# Nanobody design review: a Bacteroidota plasmid stabilization protein

The target was a plasmid stabilization protein from Bacteroidota.

Target sequence: MVSRKIVIKQTVAESIAEVSWYLESEGLPATAEKFADDVYDFIERLGDNRKRYKTCREPQRTLMGYKCISYKKKYTIVFIELDAEIIICEFIPSKMIHW

Starting nanobody, numbered sequentially rather than by an antibody scheme: EVQLVESGGRLVRTGGSLRLSCAASGLTISKDTISWFRQAPGKEREVVADIYGNRNIIWHADFVKGRFTISRDNAKNTVYLQMNSLKPEDTAVYYCARSPSWSPNKADHWGQGTQVTVSS

The two are predicted to dock like this:
């Protein structure tokens, strides 16, 4: 089994944490922890070398060669796919992307 | 009760290699964000590398990219920093720190540090 290394930008970790902080502030600390854990598990699975991902359909990200994948129909993960690694560039609400 | 213990720091020559270890006790760090920081004399503490979640999701600061590699061995409850192509500028006390998985910017446990000295 060959898996690519996952590299994330610190701003991605901050974006994930912001959602979890919101959930905790709403009195849902267990949900906050599970949210972050599930996102990181999903991100890790992107490293499977047997998977192929679609280029973002949003024009500027398409021009830069970014890949996009939907998470839970609410968020978009934007990344660069290289031979030996996946670079996670954004974790943002899908509605914030101008498609 | 929670302890993070760094080890492996020593004197090495420019171009040399070291592997630092951060062993945890009193908690399981398999899902936590673990960071390596360093502090050189007269400078502010700066983040070197992060490892996120229970897998190989990582980040390295630009000034060490390609030279340092963070990794995790969950069976040993330990995080490593492999340091290659060492330069005198890498001389510092190296610390590991733990954050909850959803709060990577808020380290709540720190080790006591291990000294790395790189001679010309």
């Amino acid at each position: 089994m060959v898996s690519r290394k996952i590299v994330i930008k610190q701003t991605v970790a901050e974006s994930i944490a912001e959602v979890s902080w919101y959930l905790e502030s709403e009195g849902l600390p267990a949900t906050a922890e599970k949210f972050a854990d599930d996102v990181y598990d999903f991100i890790e699975r992107l490293g499977d070398n047997r998977k192929r991902y679609k280029t973002c359909r949003e024009p500027q990200r398409t021009l830069m060669g970014y890949k996009c994948i939907s998470y839970k129909k609410k968020y978009t993960i934007v990344f660069i796919e290289l031979d030996a690694e996946i670079i996670i560039c954004e974790f943002i609400p899908s509605k914030m992307i101008h498609w | 009760e929670v302890q993070l213990v760094e080890s492996g720091g020593r004197l090495v020559r420019t171009g040399g290699s070291l592997r630092l270890s951060c062993a945890a006790s009193g908690l399981t760090i398999s899902k936590d964000t673990i960071s390596w920081f360093r502090q050189a004399p007269g400078k502010e503490r700066e983040v070197v590398a992060d490892i996120y979640g229970n897998r190989n999701i990582i980040w390295h600061a630009d000034f060490v990219k390609g030279r340092f590699t963070i990794s995790r061995d969950n069976a040993k409850n330990t995080v490593y920093l492999q340091m290659n192509s060492l330069k005198p500028e890498d001389t510092a006390v190296y610390y590991c720190a733990r954050s909850p998985s959803w709060s990577p910017n808020k380290a709540d446990h720190w080790g006591q540090g291990t000294q790395v000295t790189v001679s010309s």

All structures and binding effects described here came from computation, not measurement.

## 1. Tyr52→Phe and Pro104→Leu

The Tyr52→Phe, Pro104→Leu variant was predicted to bind about as tightly as the starting design, which remained the current lead. In CDR2, Phe52 kept tyrosine's packing against target Ile8, Ala13 and Tyr40, suggesting that the hydroxyl mattered little. In CDR3, Leu104 rested against target Ala13 and Glu14 where proline had only grazed the helix, without evident benefit.

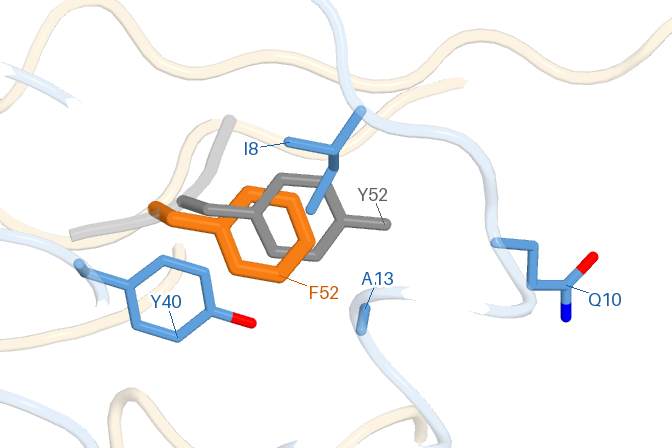
Tyr52→Phe near target Ile8, Ala13 and Tyr40, with the old side chain gray, the new one orange and target residues blue. These views use one predicted model apiece and draw its polar contacts as dashes; the description keeps to bonds found in a majority of the models.

## 2. Asp50→Thr and Trp59→Pro

Given Asp50→Thr and Trp59→Pro, the design was expected to fall short of the current lead in binding. In CDR2, Trp59 had packed against target Gln10, which Asp50 only brushed. The variant could not be placed reliably. Proline may have distorted the neighboring binder backbone, which paired with a target strand, but the substitutions were not tested separately.

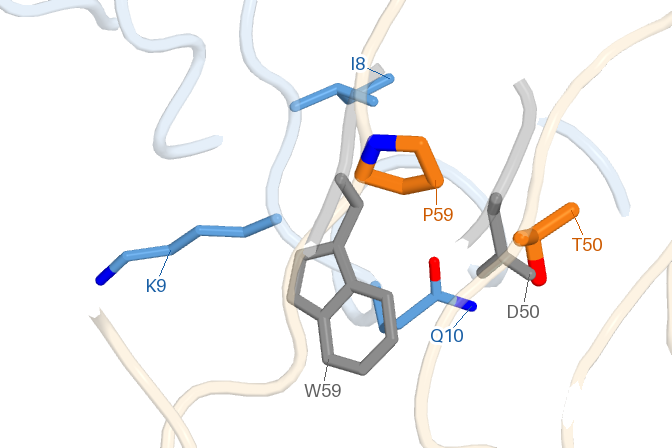
Trp59→Pro and Asp50→Thr beside target Ile8, Lys9 and Gln10.

## 3. Lys31→Ile and Asn56→Ile

With Lys31→Ile and Asn56→Ile, predicted binding moved sharply downward. Lys31 in CDR1 had formed a salt bridge with target Asp37, and Asn56 in CDR2 a backbone hydrogen bond with target Ile6. No dependable pose emerged. Isoleucine could not supply the charge at 31 and may have disfavored the backbone shape at 56.

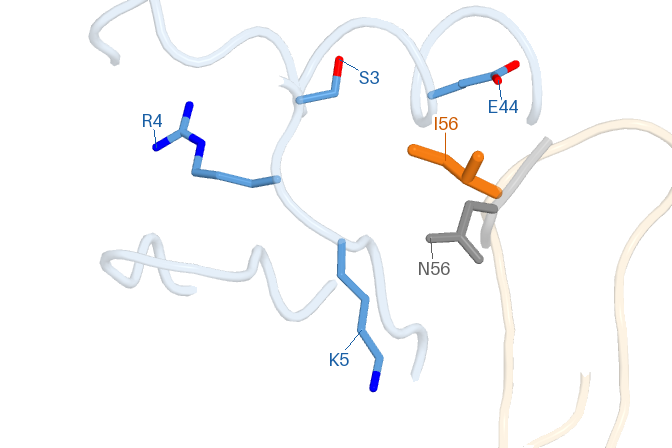
Asn56→Ile near target Ser3, Arg4, Lys5 and Glu44.

## 4. Ile57→Phe and Trp102→Leu

The Ile57→Phe, Trp102→Leu variant was predicted to lose affinity. Ile57 in CDR2 had nestled among target Ile6, Ile8, Tyr40, Ile43 and Glu44, while Trp102 in CDR3 had covered target Ser20, Trp21, Glu24 and Glu33. The new binding mode was uncertain, leaving crowding by phenylalanine and reduced coverage by leucine as possible causes.

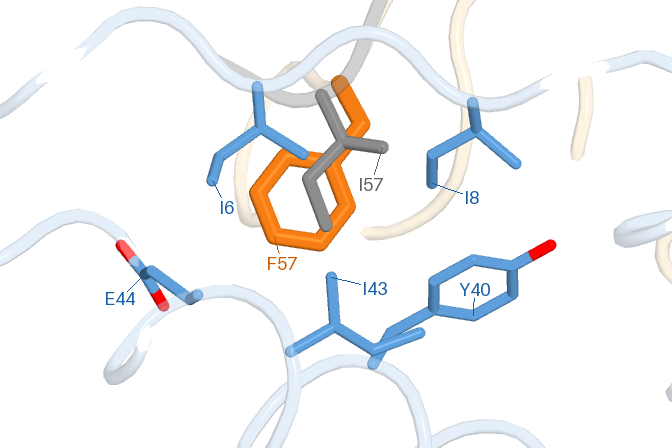
Ile57→Phe among target Ile6, Ile8, Tyr40, Ile43 and Glu44.

## 5. Ser101→Val

The modelled complex with the Ser101→Val variant was tighter, and this design became the current lead. The CDR3 position traded a hydrogen bond to target Asp37 for packing against target Tyr40. Binder Arg55 also gained a salt bridge with Asp37 and a hydrogen bond to its backbone. Valine plausibly helped by adding nonpolar contact while freeing the aspartate for a charged partner.

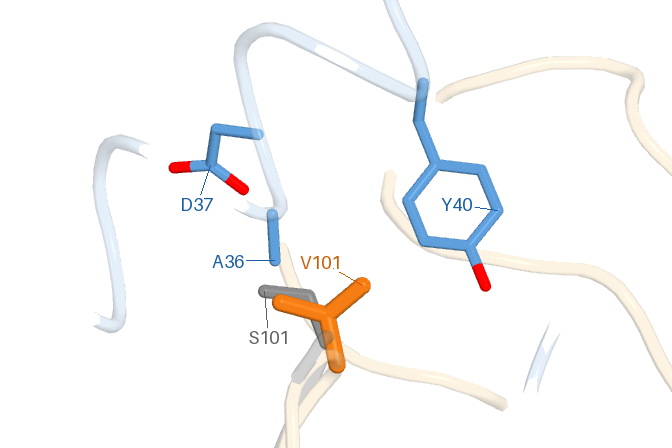
Ser101→Val beside target Ala36, Asp37 and Tyr40.

## 6. Ile57→Gln

Given Ile57→Gln, the design was expected to fall far short of the current lead in binding. Isoleucine had occupied the largely hydrophobic patch between the target's Ile6 and Ile8 strand and its Tyr40 helix. The variant had no trustworthy pose, probably because burying a polar amide there would cost hydrogen bonds to water with little in return.

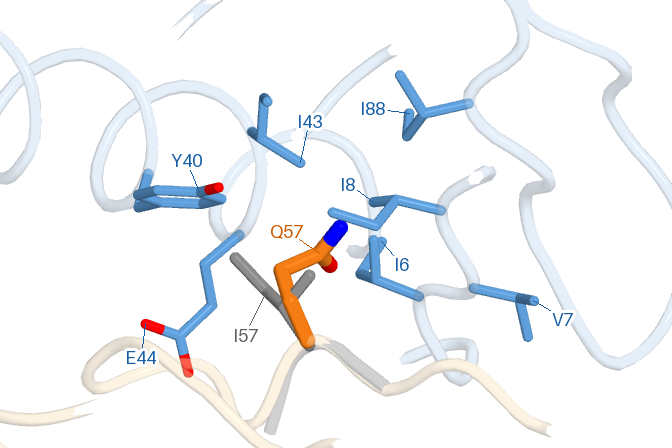
Ile57→Gln, laid onto the earlier design's pose, among target Ile6, Ile8, Tyr40 and Ile43.

## 7. Ile58→Trp

For Ile58→Trp, the direction of predicted binding was downward. This CDR2 residue kept its backbone hydrogen bonds with target Ile6 and Ile8 and its packing against target Lys5, but lost contact with target Val7. The bulky indole may have fitted the strand's surface poorly, and a new hydrogen bond from binder Asn56's backbone to target Glu44 did not compensate.

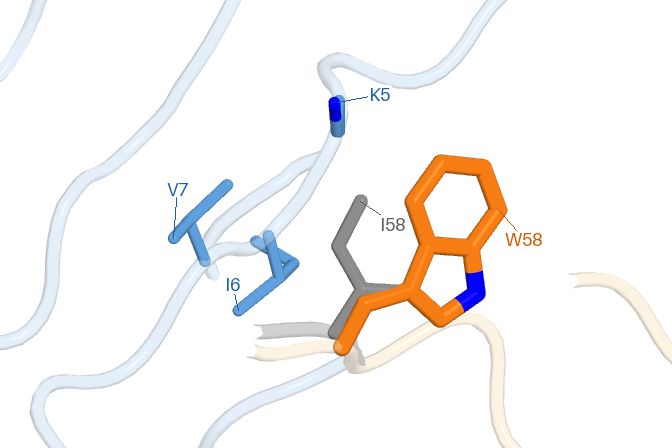
Ile58→Trp alongside target Lys5, Ile6 and Val7.

## 8. Ile58→Leu and Trp59→Ile

The Ile58→Leu, Trp59→Ile variant was predicted to suffer a large loss of affinity. Ile58 had paired with the target strand, and Trp59 had lain against target Lys9 and Gln10. Without a reliable new pose, contacts could not explain the loss. Both replacements were hydrophobic, which suggested that shape mattered in this segment too.

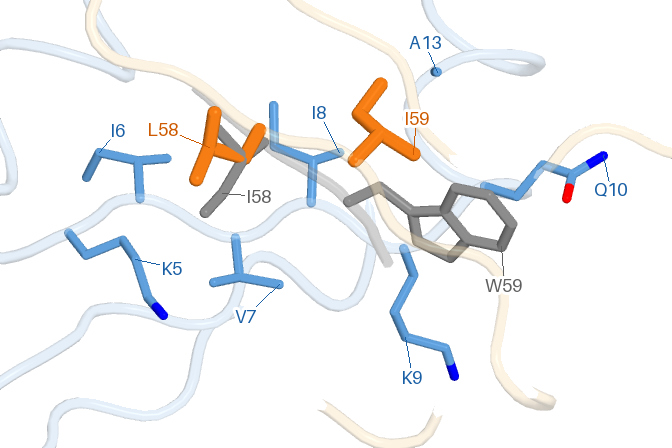
Ile58→Leu and Trp59→Ile along target Lys5 through Gln10.

## 9. Trp59→Met and Trp102→Tyr

The Trp59→Met, Trp102→Tyr variant was computed to bind more tightly and became the current lead. Met59 kept contact with target Gln10 and exchanged target Lys9 for Ile8. Tyr102 retained packing against target Glu33, gave up target Ser20 and Trp21, and hydrogen-bonded to target Glu24.

Binder Asn56 also gained contacts with target Lys5, Ile6 and Glu44, while binder Tyr52 lost target Ala13. Methionine's flexibility and tyrosine's hydroxyl could each have contributed, but neither was isolated.

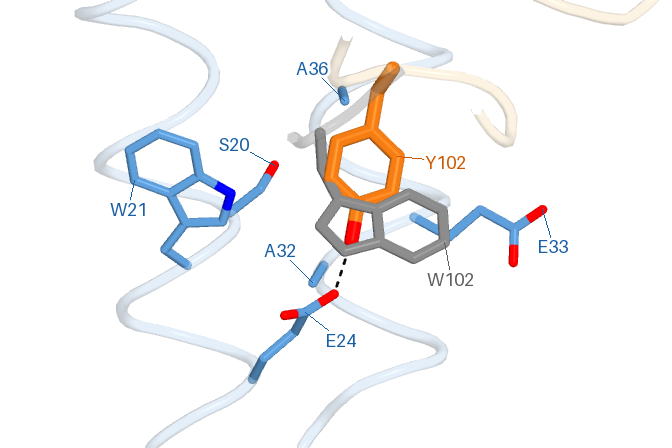
Trp102→Tyr near target Ser20, Trp21, Glu24 and Glu33.

## 10. Asn56→Met and Val101→Arg

Given Asn56→Met and Val101→Arg, the design was expected to bind less well than the current lead. Met56 kept the backbone bond with target Ile6 but lost asparagine's contacts with target Arg4, Lys5 and Glu44. Arg101 formed salt bridges with target Glu33 and Asp37, where valine had only skimmed Asp37. Binder Arg55 meanwhile lost target Asp37's salt bridge and Tyr40's packing and bridged to target Glu44, so the two arginines may have competed.

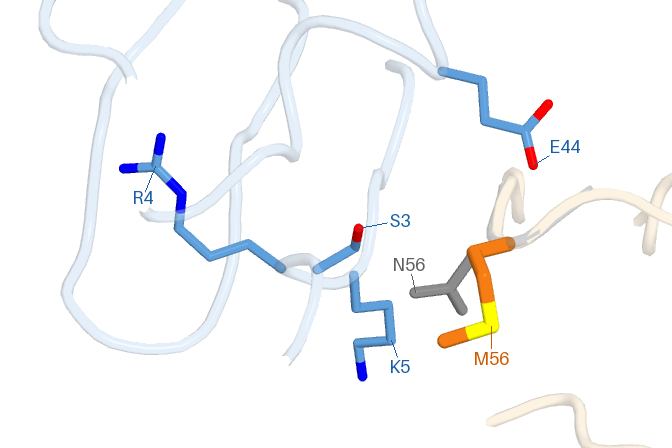
Asn56→Met near target Arg4, Lys5 and Glu44.

## 11. Ser103→Ile

With Ser103→Ile, predicted binding showed no clear movement, and the current lead stood. Isoleucine packed against target Trp21, which the CDR3 serine had scarcely reached, and binder Tyr102 added contact with target Ala32. The extra packing brought no apparent advantage.

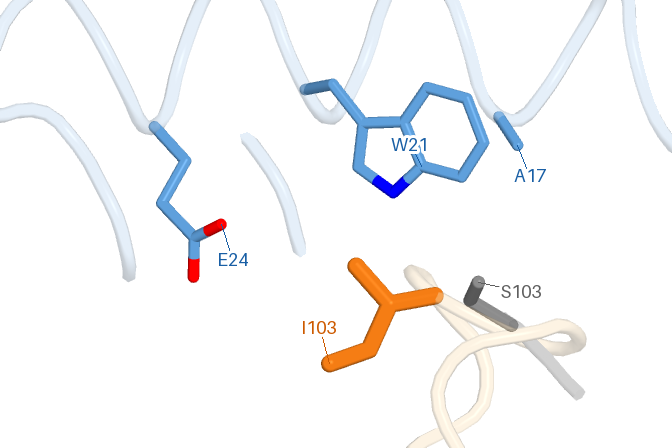
Ser103→Ile beside target Ala17, Trp21 and Glu24.

## 12. Tyr52→Glu and Asn56→Tyr

The Tyr52→Glu, Asn56→Tyr variant was predicted to lose a great deal of affinity. Tyr52 had covered target Ile8 and Tyr40, and Asn56 had engaged target Arg4, Lys5, Ile6 and Glu44. The variant found no convincing placement. A carboxylate against nonpolar surface, a large ring in asparagine's place, or both may have been responsible.

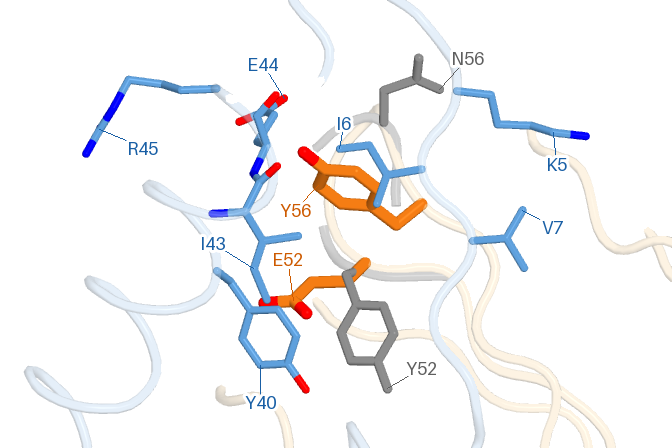
Asn56→Tyr and Tyr52→Glu, laid onto the earlier design's pose, near target Lys5, Ile6, Tyr40 and Glu44.

## 13. Arg55→Lys and Met59→Trp

The modelled complex with the Arg55→Lys, Met59→Trp variant was less tight than the current lead's. Arg55 in CDR2 had formed salt bridges with target Asp37 and Asp41 and lain against target Tyr40 and Glu44. Lysine kept only the Glu44 contact, suggesting that charge alone could not replace the broad guanidinium group. However, Trp59 also lost methionine's contact with target Ile8, and binder Asn56 lost target Lys5 and Glu44, so the cause remained unresolved.

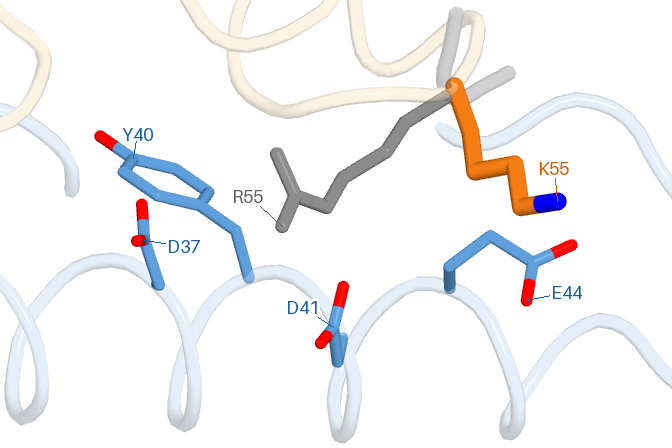
Arg55→Lys facing target Asp37, Tyr40, Asp41 and Glu44.

## 14. Tyr52→Trp and Tyr102→Ser

Given Tyr52→Trp and Tyr102→Ser, the design was expected to trail the current lead in binding. Trp52 kept target Tyr40 but lost target Ile8. Ser102 made no lasting contact, probably being too short to reach target Glu24 and Glu33 as tyrosine had. Either loss could have mattered.

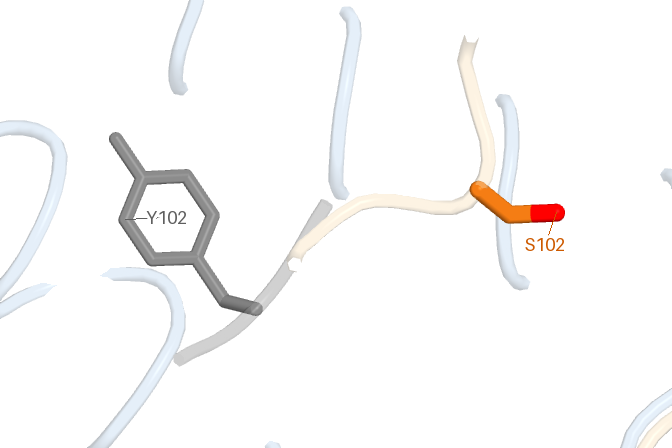
Tyr102→Ser, with the old binder laid onto the new pose and no target residue close enough to draw.

## 15. Asn56→Arg and Ile58→Asp

For Asn56→Arg with Ile58→Asp, predicted binding stayed roughly level, and the current lead was kept. Arg56 preserved most of asparagine's contacts, bonding to the backbone of target Ser3 instead of Arg4. Asp58 maintained the strand pairing and lost target Val7, but formed a salt bridge with target Lys5 that may have compensated. Binder Tyr102 also shifted from target Glu33 toward Asp37 and Tyr40.

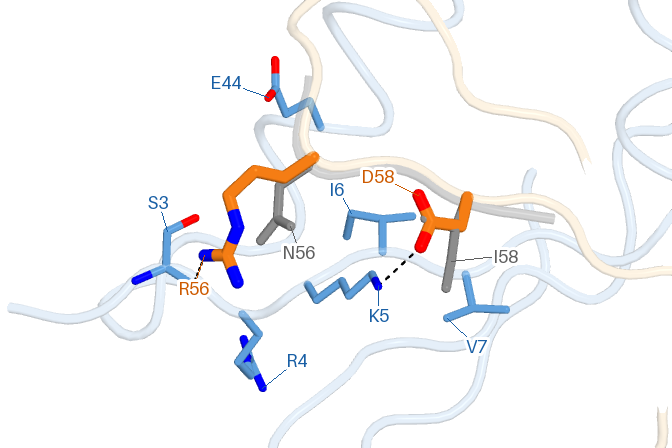
Asn56→Arg and Ile58→Asp near target Ser3 through Val7 and Glu44.

## 16. Ile58→Val and Lys106→Arg

The Ile58→Val, Lys106→Arg variant was predicted to gain affinity and became the current lead. Val58, smaller but still β-branched and suited to a strand, preserved isoleucine's contacts. Arg106 in CDR3 kept lysine's salt bridge with target Glu24 and added packing against target Trp21. A guanidinium against an aromatic ring offered a plausible explanation, although valine's share was unknown.

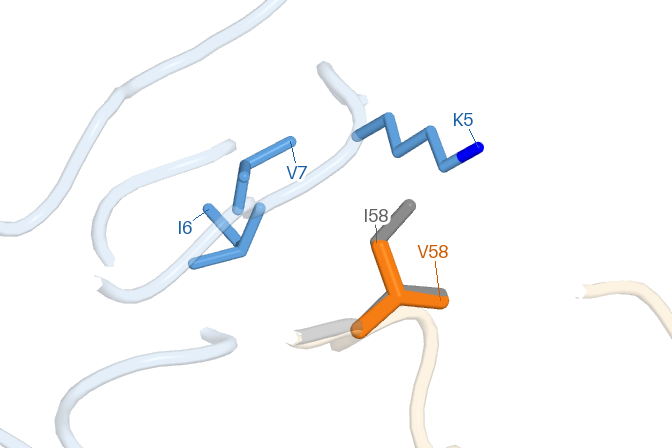
Ile58→Val alongside target Lys5, Ile6 and Val7.

## 17. Arg55→Asn

The Arg55→Asn variant was computed to bind far less tightly than the current lead. Short, neutral asparagine lost the salt bridges with target Asp37 and Asp41 and the packing against target Tyr40, and only brushed target Glu44. Binder Asn56 also lost target Lys5 and Glu44. This single substitution suggested that arginine anchored CDR2 to the acidic helix.

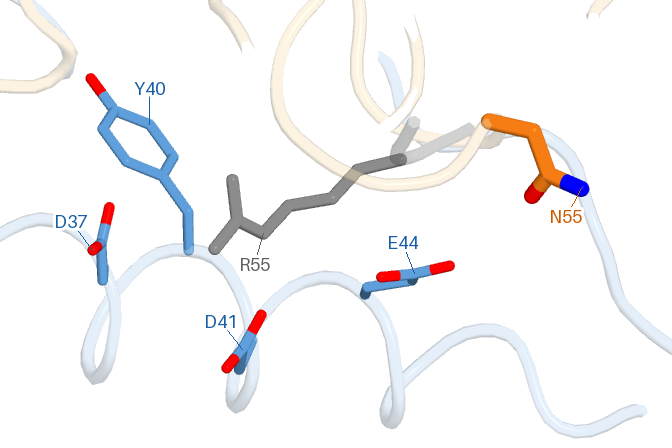
Arg55→Asn facing target Asp37, Tyr40, Asp41 and Glu44.

## What the target wanted from a binder

The best design overall was design 16, carrying Ile58→Val, Trp59→Met, Ser101→Val, Trp102→Tyr and Lys106→Arg. It was predicted to bind far better than the starting nanobody, with a confidently modelled interface.

Final sequence: EVQLVESGGRLVRTGGSLRLSCAASGLTISKDTISWFRQAPGKEREVVADIYGNRNIVMHADFVKGRFTISRDNAKNTVYLQMNSLKPEDTAVYYCARSPVYSPNRADHWGQGTQVTVSS

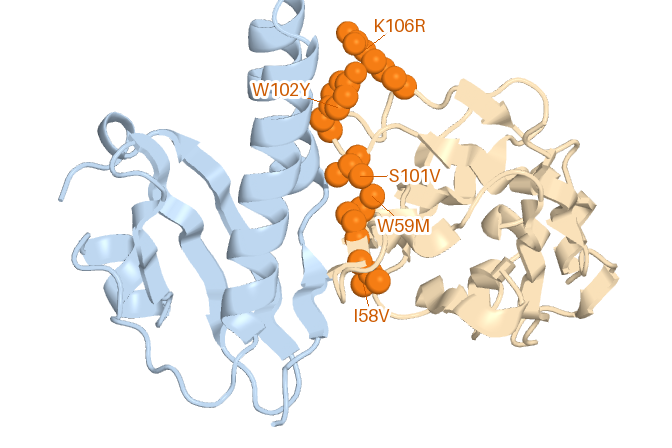
The final complex, with the target pale blue, the binder pale orange and side chains that differ from the start as orange spheres.

The predictions favored a CDR2 that paired its backbone with target Ile6 and Ile8, placed hydrophobic Ile57 between strand and helix, and presented Arg55 to target Asp37 and Asp41. Single substitutions gave the clearest support for those two side chains. Around them, mostly paired substitutions pointed to tyrosine or phenylalanine at binder position 52, asparagine or arginine at 56, a compact residue such as valine at 58, and methionine at 59.

In CDR3, the predictions favored small, nonpolar Val101 near target Tyr40 and, less certainly, Tyr102 bonding to target Glu24 and Arg106 reaching target Glu24 and Trp21.

They argued against polar glutamine at binder position 57, short, neutral asparagine at 55 and bulky tryptophan at 58. With the caution due to paired substitutions, they also disfavored proline or isoleucine at 59, hydrophobic or aromatic residues at 56, glutamate or tryptophan at 52, and removal of the aromatic ring at 102.